Editing a minibinder against a Streptomyces peptidase inhibitor family I36 protein

Our target was a peptidase inhibitor family I36 protein from Streptomyces zaomyceticus, possibly a single domain of it: MPWPPLAALAALTAAGLGLSTFLNGPDEPPASTAAGYERCAPRFVCFFSGSGGRGEMCAWEHDDAVWSEGDRACDWARKAAPRSVFDNGGADPKGFVHVAHFAANDFEDALGCVPRGARRDLALARPITSHIWATDC

The binder began as this 68-residue sequence: MARRRRSRFRYGGAIFPDRNSPEYKRERRILSSLNPGDYESFTPEEKAIYDRFYDRYYESRERALAAA

Structure prediction before any mutation:
């Protein structure tokens, strides 16, 4: 279930020489444009170890009452608090398109709720151990 | 002075299993394999598990709102 590559990339190569400091014009390193929220496929909620959708990603279509267990364990989140989130949830006729997330297993100790379509940095930087798809925030 | 406490907000009339028990751990794994959008296709057991976890979530939210 790969997400589509939607990014339009303009790759510009900058000369790396020190005297290139008077190279003028807008230089943009080409290698930094691949990471971000676009990695989060439709119908998934994705949590990231870095801000702005950067870093390691864990992604779910499902609820998860214990992130550290099961086939979909989010290994990096055991050691690092997620720093950003994207709710790329799809249409759902029952409205389970928002994501509540929690510091304790089993949907306890609420930390926040992400509306469908929202991309957010997580200011608290607290470990997350469970989430649930909800009809409202 | 006698006051009545309503305690009818239990999950479907059933007590939620002990969190450390093998049957609760099994139910958590099943929940993590279910997509909410597929609810009509769930087996009766899957529906019961799904409904229990969502009732627990809504009870927890009701308590948090009442404490605010």

Every structure and binding outcome here was predicted by computation, and none came from an experiment.

The first step changed the binder's R to T at position 28, in the first helix, and was predicted to be damaging. Neither version could be placed reliably on the target, so there were no contacts to explain why. The starting sequence remained the template, the best design so far.

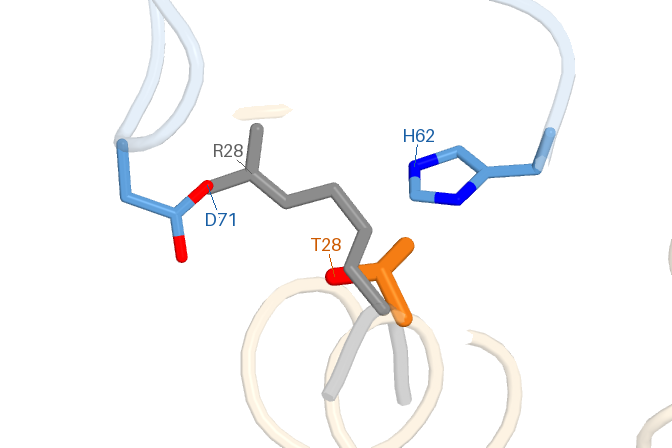
R to T at position 28 near target H62 and D71, with the old binder overlaid on the new pose, the old side chain gray, the new one orange and target residues blue. Here and below, any dashes link polar atoms that lie close in one sampled model; some don't hold up in repeat predictions, and the text doesn't count them.

Next came R to P at position 19, in a loop, with Y to P at position 57, in the second helix. Predicted affinity fell. Proline tends to disrupt helices, but with paired edits and no trustworthy complex, that explanation remained a guess.

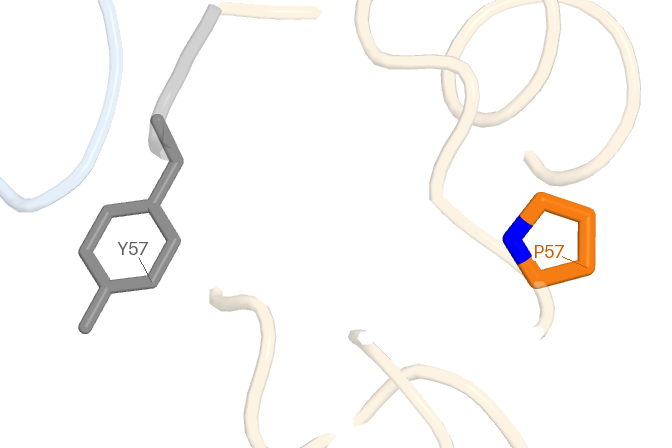
Y to P at position 57, with the old binder overlaid on the new pose and no target residue near enough to draw.

Step three combined L to A at position 34 with P to Y at position 36, and was predicted to be deleterious. Both sat in the loop between the helices. The binder's placement stayed uncertain, leaving the cause unknown.

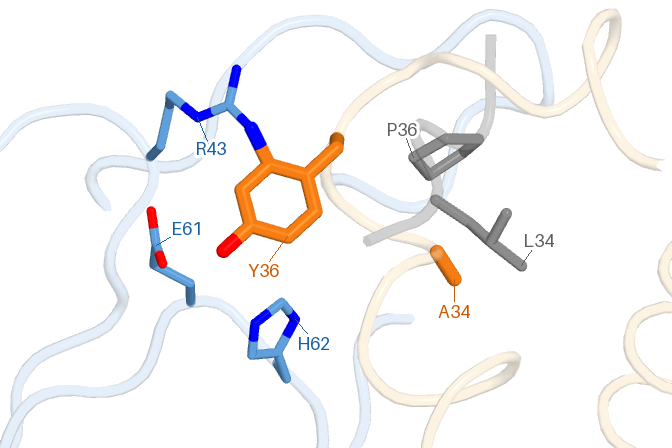
L to A at position 34 and P to Y at position 36 near target R43, E61 and H62, with the old binder overlaid on the new pose.

Step four paired L to I at position 34 with Y to L at position 54, and predicted affinity rose. A credible complex now emerged, in which binder L54, on the second helix, rested against target F96, while binder I34 grazed target H62. Leucine plausibly suited that nonpolar ring, though neither edit could take sole credit. Both entered the template.

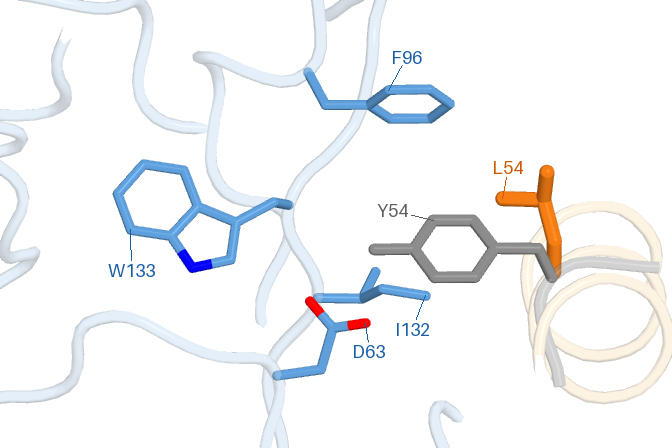
Y to L at position 54, with target D63, F96, I132 and W133.

Changing I to S at position 34 was then predicted to be severely damaging. The light touch on target H62 gave way to an uncertain placement of the whole binder. So faint a contact hardly explained the loss, although a bulky nonpolar residue may have helped shape the loop.

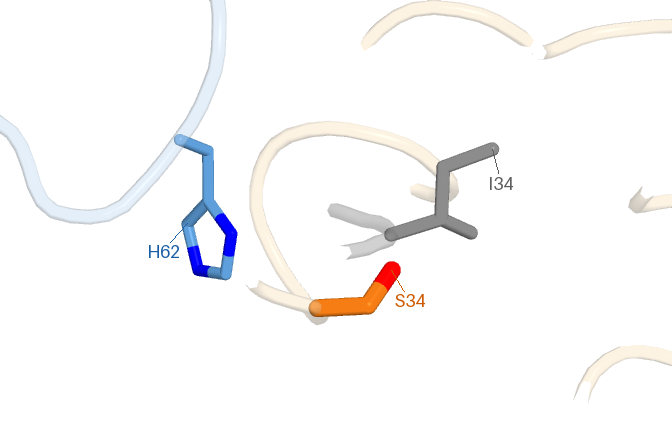
I to S at position 34, beside target H62.

With A to L at position 64, near the end of the second helix, predicted affinity fell sharply. The alanine had only brushed target A110, and the leucine variant had no dependable binding arrangement. Perhaps there was room for only a small side chain.

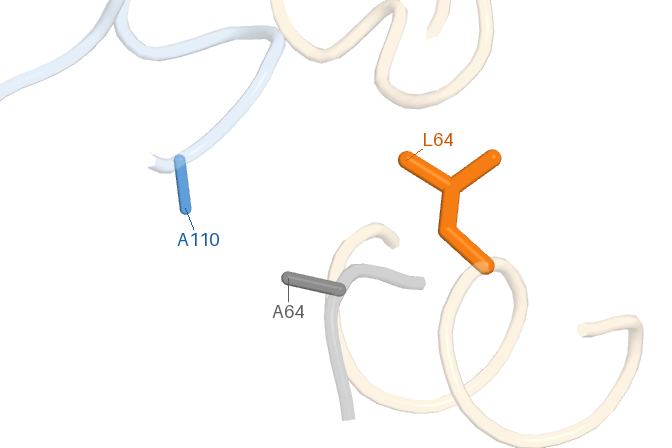
A to L at position 64 near target A110, with the variant overlaid on the earlier pose.

Step seven, N to S at position 35, was predicted to be beneficial. In this loop, asparagine had lightly touched target E61 and H62, whereas serine grazed only H62. Binder E40 also stopped packing against target K94. These changes offered no clear reason for the gain, but the serine was carried forward.

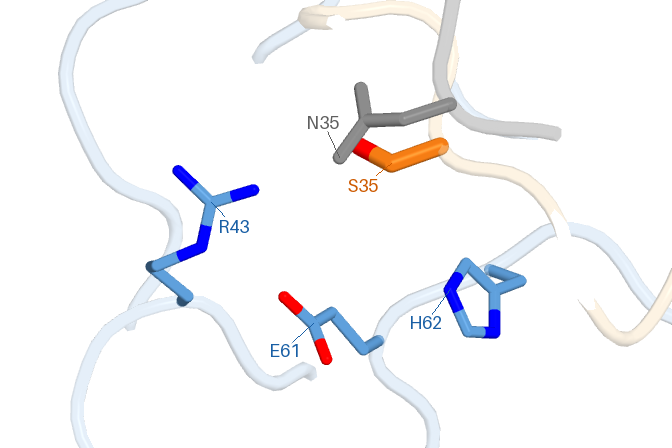
N to S at position 35, with target R43, E61 and H62.

Then came Y to E at position 57, predicted to be strongly deleterious. Tyrosine had lain against target A100, F102, F107, I132 and A134, and with glutamate the binder could no longer be positioned reliably. That patch was hydrophobic, so burying a charge there was probably costly.

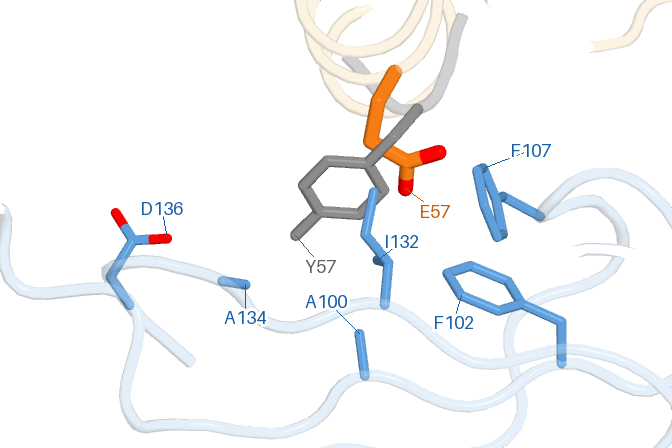
Y to E at position 57 near target F102, F107 and I132, with the variant overlaid on the earlier pose.

Step nine made two edits, P to A at position 36 and L to V at position 54, and predicted affinity fell steeply. Both original residues had leaned on target F96, and no convincing complex remained afterward. The smaller replacements may have covered that ring poorly, but their effects could not be separated.

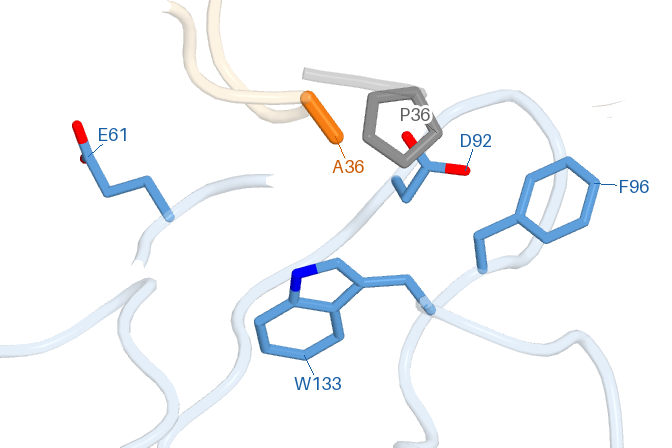
P to A at position 36, with target E61, D92, F96 and W133.

Step ten, Y to A at position 57, was predicted to be highly advantageous, and gave us a new template. Alanine kept contact with target F102 and F107 while giving up the rest of the tyrosine's patch.

The surrounding interface shifted too. Binder Y50 gained a hydrogen bond to target D63, and binder Y39 settled against target F96. Binder S32 exchanged a hydrogen bond to the backbone of target D63 for one from its own backbone to target R72. Salt bridges from binder R28 to target E69 and binder E40 to target K94 disappeared. One reading is that a small nonpolar residue let the whole binder seat better, even though the larger one had touched more of the target.

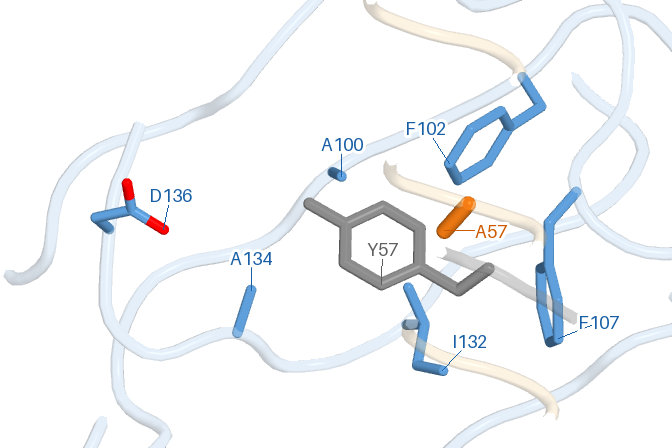
Y to A at position 57, with target A100, F102, F107, I132 and A134.

The edit R to Q at position 63 was predicted to be neutral. Neither side chain held a lasting target contact from this spot on the second helix, which probably explained the indifference. The template kept its arginine.

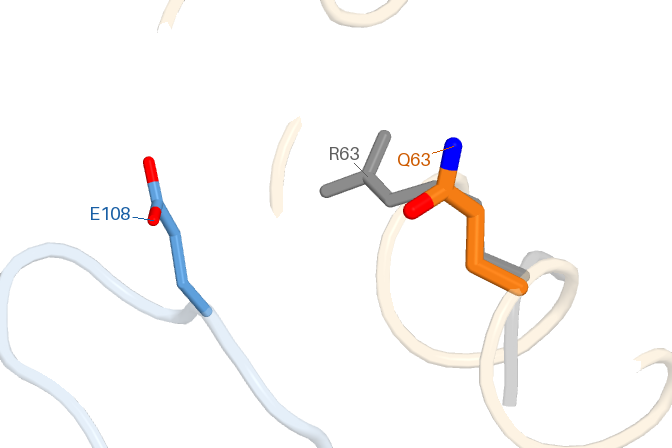
R to Q at position 63, near target E108.

At step twelve, S to G at position 60 made predicted affinity fall a long way. Serine had packed against target F102 and hydrogen-bonded to the backbone of target F107, D109 and A110. Glycine merely skimmed A110. Binder Y39 and Y50 also lost their respective contacts with target F96 and D63, although the salt bridges to target E69 and K94 returned and binder A57 reached target I132. The serine hydroxyl had likely anchored the helix to the target's loop.

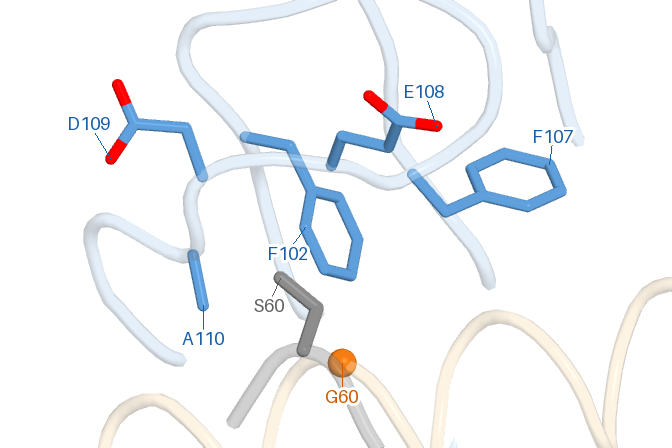
S to G at position 60, with target F102, F107, D109 and A110.

Back on the first helix, L to K at position 31 was predicted to be very damaging. Leucine had nestled against target D63 and F107, whereas lysine formed a salt bridge with D63. Meanwhile binder Y50 lost its hold on target D63 and I132. New hydrogen bonds from binder R56 and Y58 to the target's backbone did not compensate. Lysine may have competed with Y50 for the aspartate while sacrificing useful nonpolar packing.

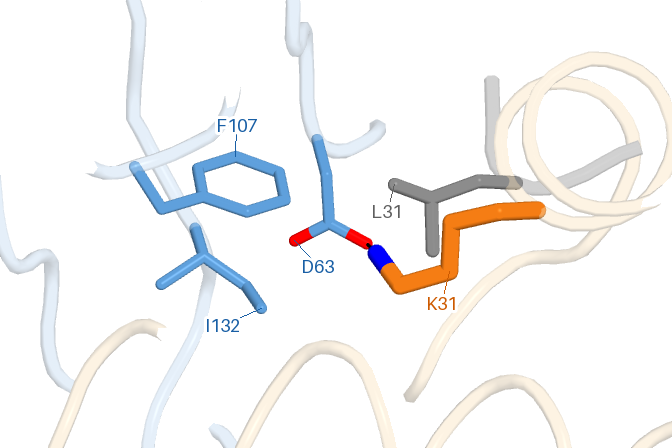
L to K at position 31, with target D63, F107 and I132.

Together, R to K at position 28 and S to M at position 33 were predicted to be tolerated, with essentially no change, and were not adopted. Lysine preserved the salt bridge to target D106 and packing against target A65, though not V66, suggesting that either positive side chain could serve. Methionine, like serine, scarcely reached target H62. Binder R61 lost its hydrogen bond to the backbone of target C137 at no evident net cost.

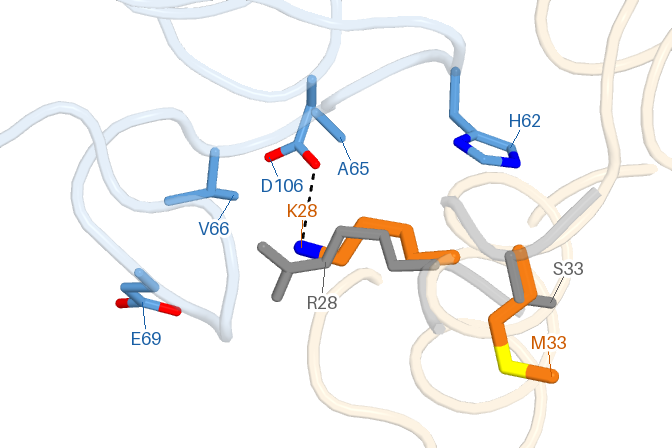
R to K at position 28 and S to M at position 33, with target H62, A65, V66 and D106.

Step fifteen joined L to Y at position 31 with Y to I at position 50, and predicted affinity fell heavily. Binder L31 had contacted target D63 and F107. Binder Y50 had packed among target D63, F96 and I132, hydrogen-bonding to D63 and the backbone of target W133. The variant had no reliable placement. Crowding at position 31, loss of the ring and hydroxyl at position 50, or both could have been responsible.

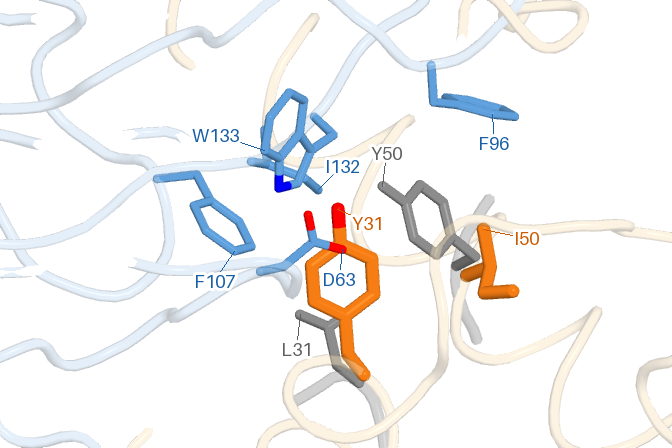
L to Y at position 31 and Y to I at position 50 near target D63, F96, F107 and W133, with the variant overlaid on the earlier pose.

The pairing of Y to N at position 39 with F to M at position 53 was predicted to be markedly deleterious. In the loop, asparagine met target K94, where tyrosine had met target F96. On the second helix, methionine retained phenylalanine's contact with target F107. Binder S32 and Y50 lost their respective hydrogen bonds to target R72 and D63, despite new polar contacts with target H62 and K94. Weaker aromatic packing was a plausible cause, but neither edit was tried alone.

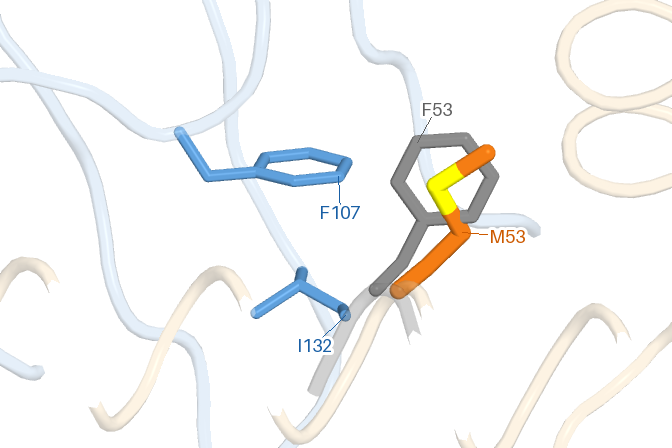
F to M at position 53, with target F107 and I132.

Step seventeen combined L to S at position 31 with A to K at position 57, and predicted affinity fell substantially. Leucine had rested on target D63 and F107, and alanine on target F102 and F107. Afterward, no trustworthy complex could be modelled. Serine may have removed packing, and lysine may have pushed a long, charged side chain into the hydrophobic patch, with the share of each unknown.

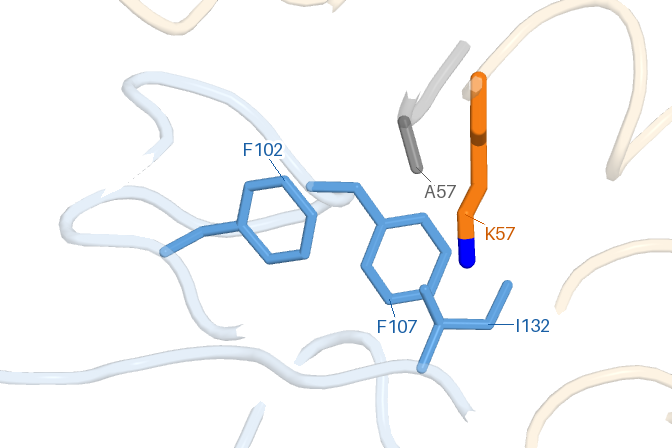
A to K at position 57 near target F102, F107 and I132, with the variant overlaid on the earlier pose.

The best design overall was therefore the template from step ten. It carried L to I at position 34, N to S at position 35, Y to L at position 54 and Y to A at position 57. It had a confidently modelled interface, a predicted affinity far above that of the start, and this sequence: MARRRRSRFRYGGAIFPDRNSPEYKRERRILSSISPGDYESFTPEEKAIYDRFLDRAYESRERALAAA

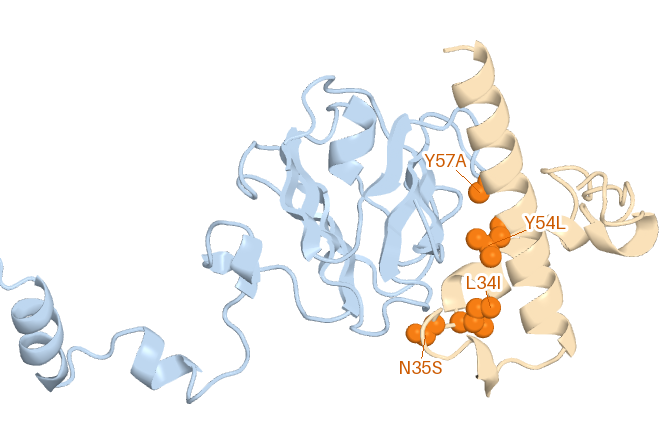
The whole final complex, with the target pale blue, the binder pale orange and side chains that differ from the start as orange spheres.

So what did this target want from a binder? The predictions favored nonpolar cover for its phenylalanines, with binder P36, Y39, Y50 and L54 around target F96, and binder L31 and F53 against target F107. Facing target F102, they favored small side chains: alanine at position 57, and serine at position 60 to hydrogen-bond with the target's backbone. Positions 31, 57 and 60 had support from single edits, as did isoleucine over serine at 34 and serine over asparagine at 35. The others rested on paired edits and modelled contacts.

Around that core, the favored design met the target's aspartates with hydroxyls and positive charges. Binder Y50 engaged target D63, binder R19, Y24 and R28 engaged target D106, and binder Y58 and R61 engaged target D136. Lysine also appeared acceptable at position 28.

The predictions argued against charge or a bulky ring at binder position 57, glycine at 60, leucine at 64, and lysine at 31, even when that lysine gained a salt bridge.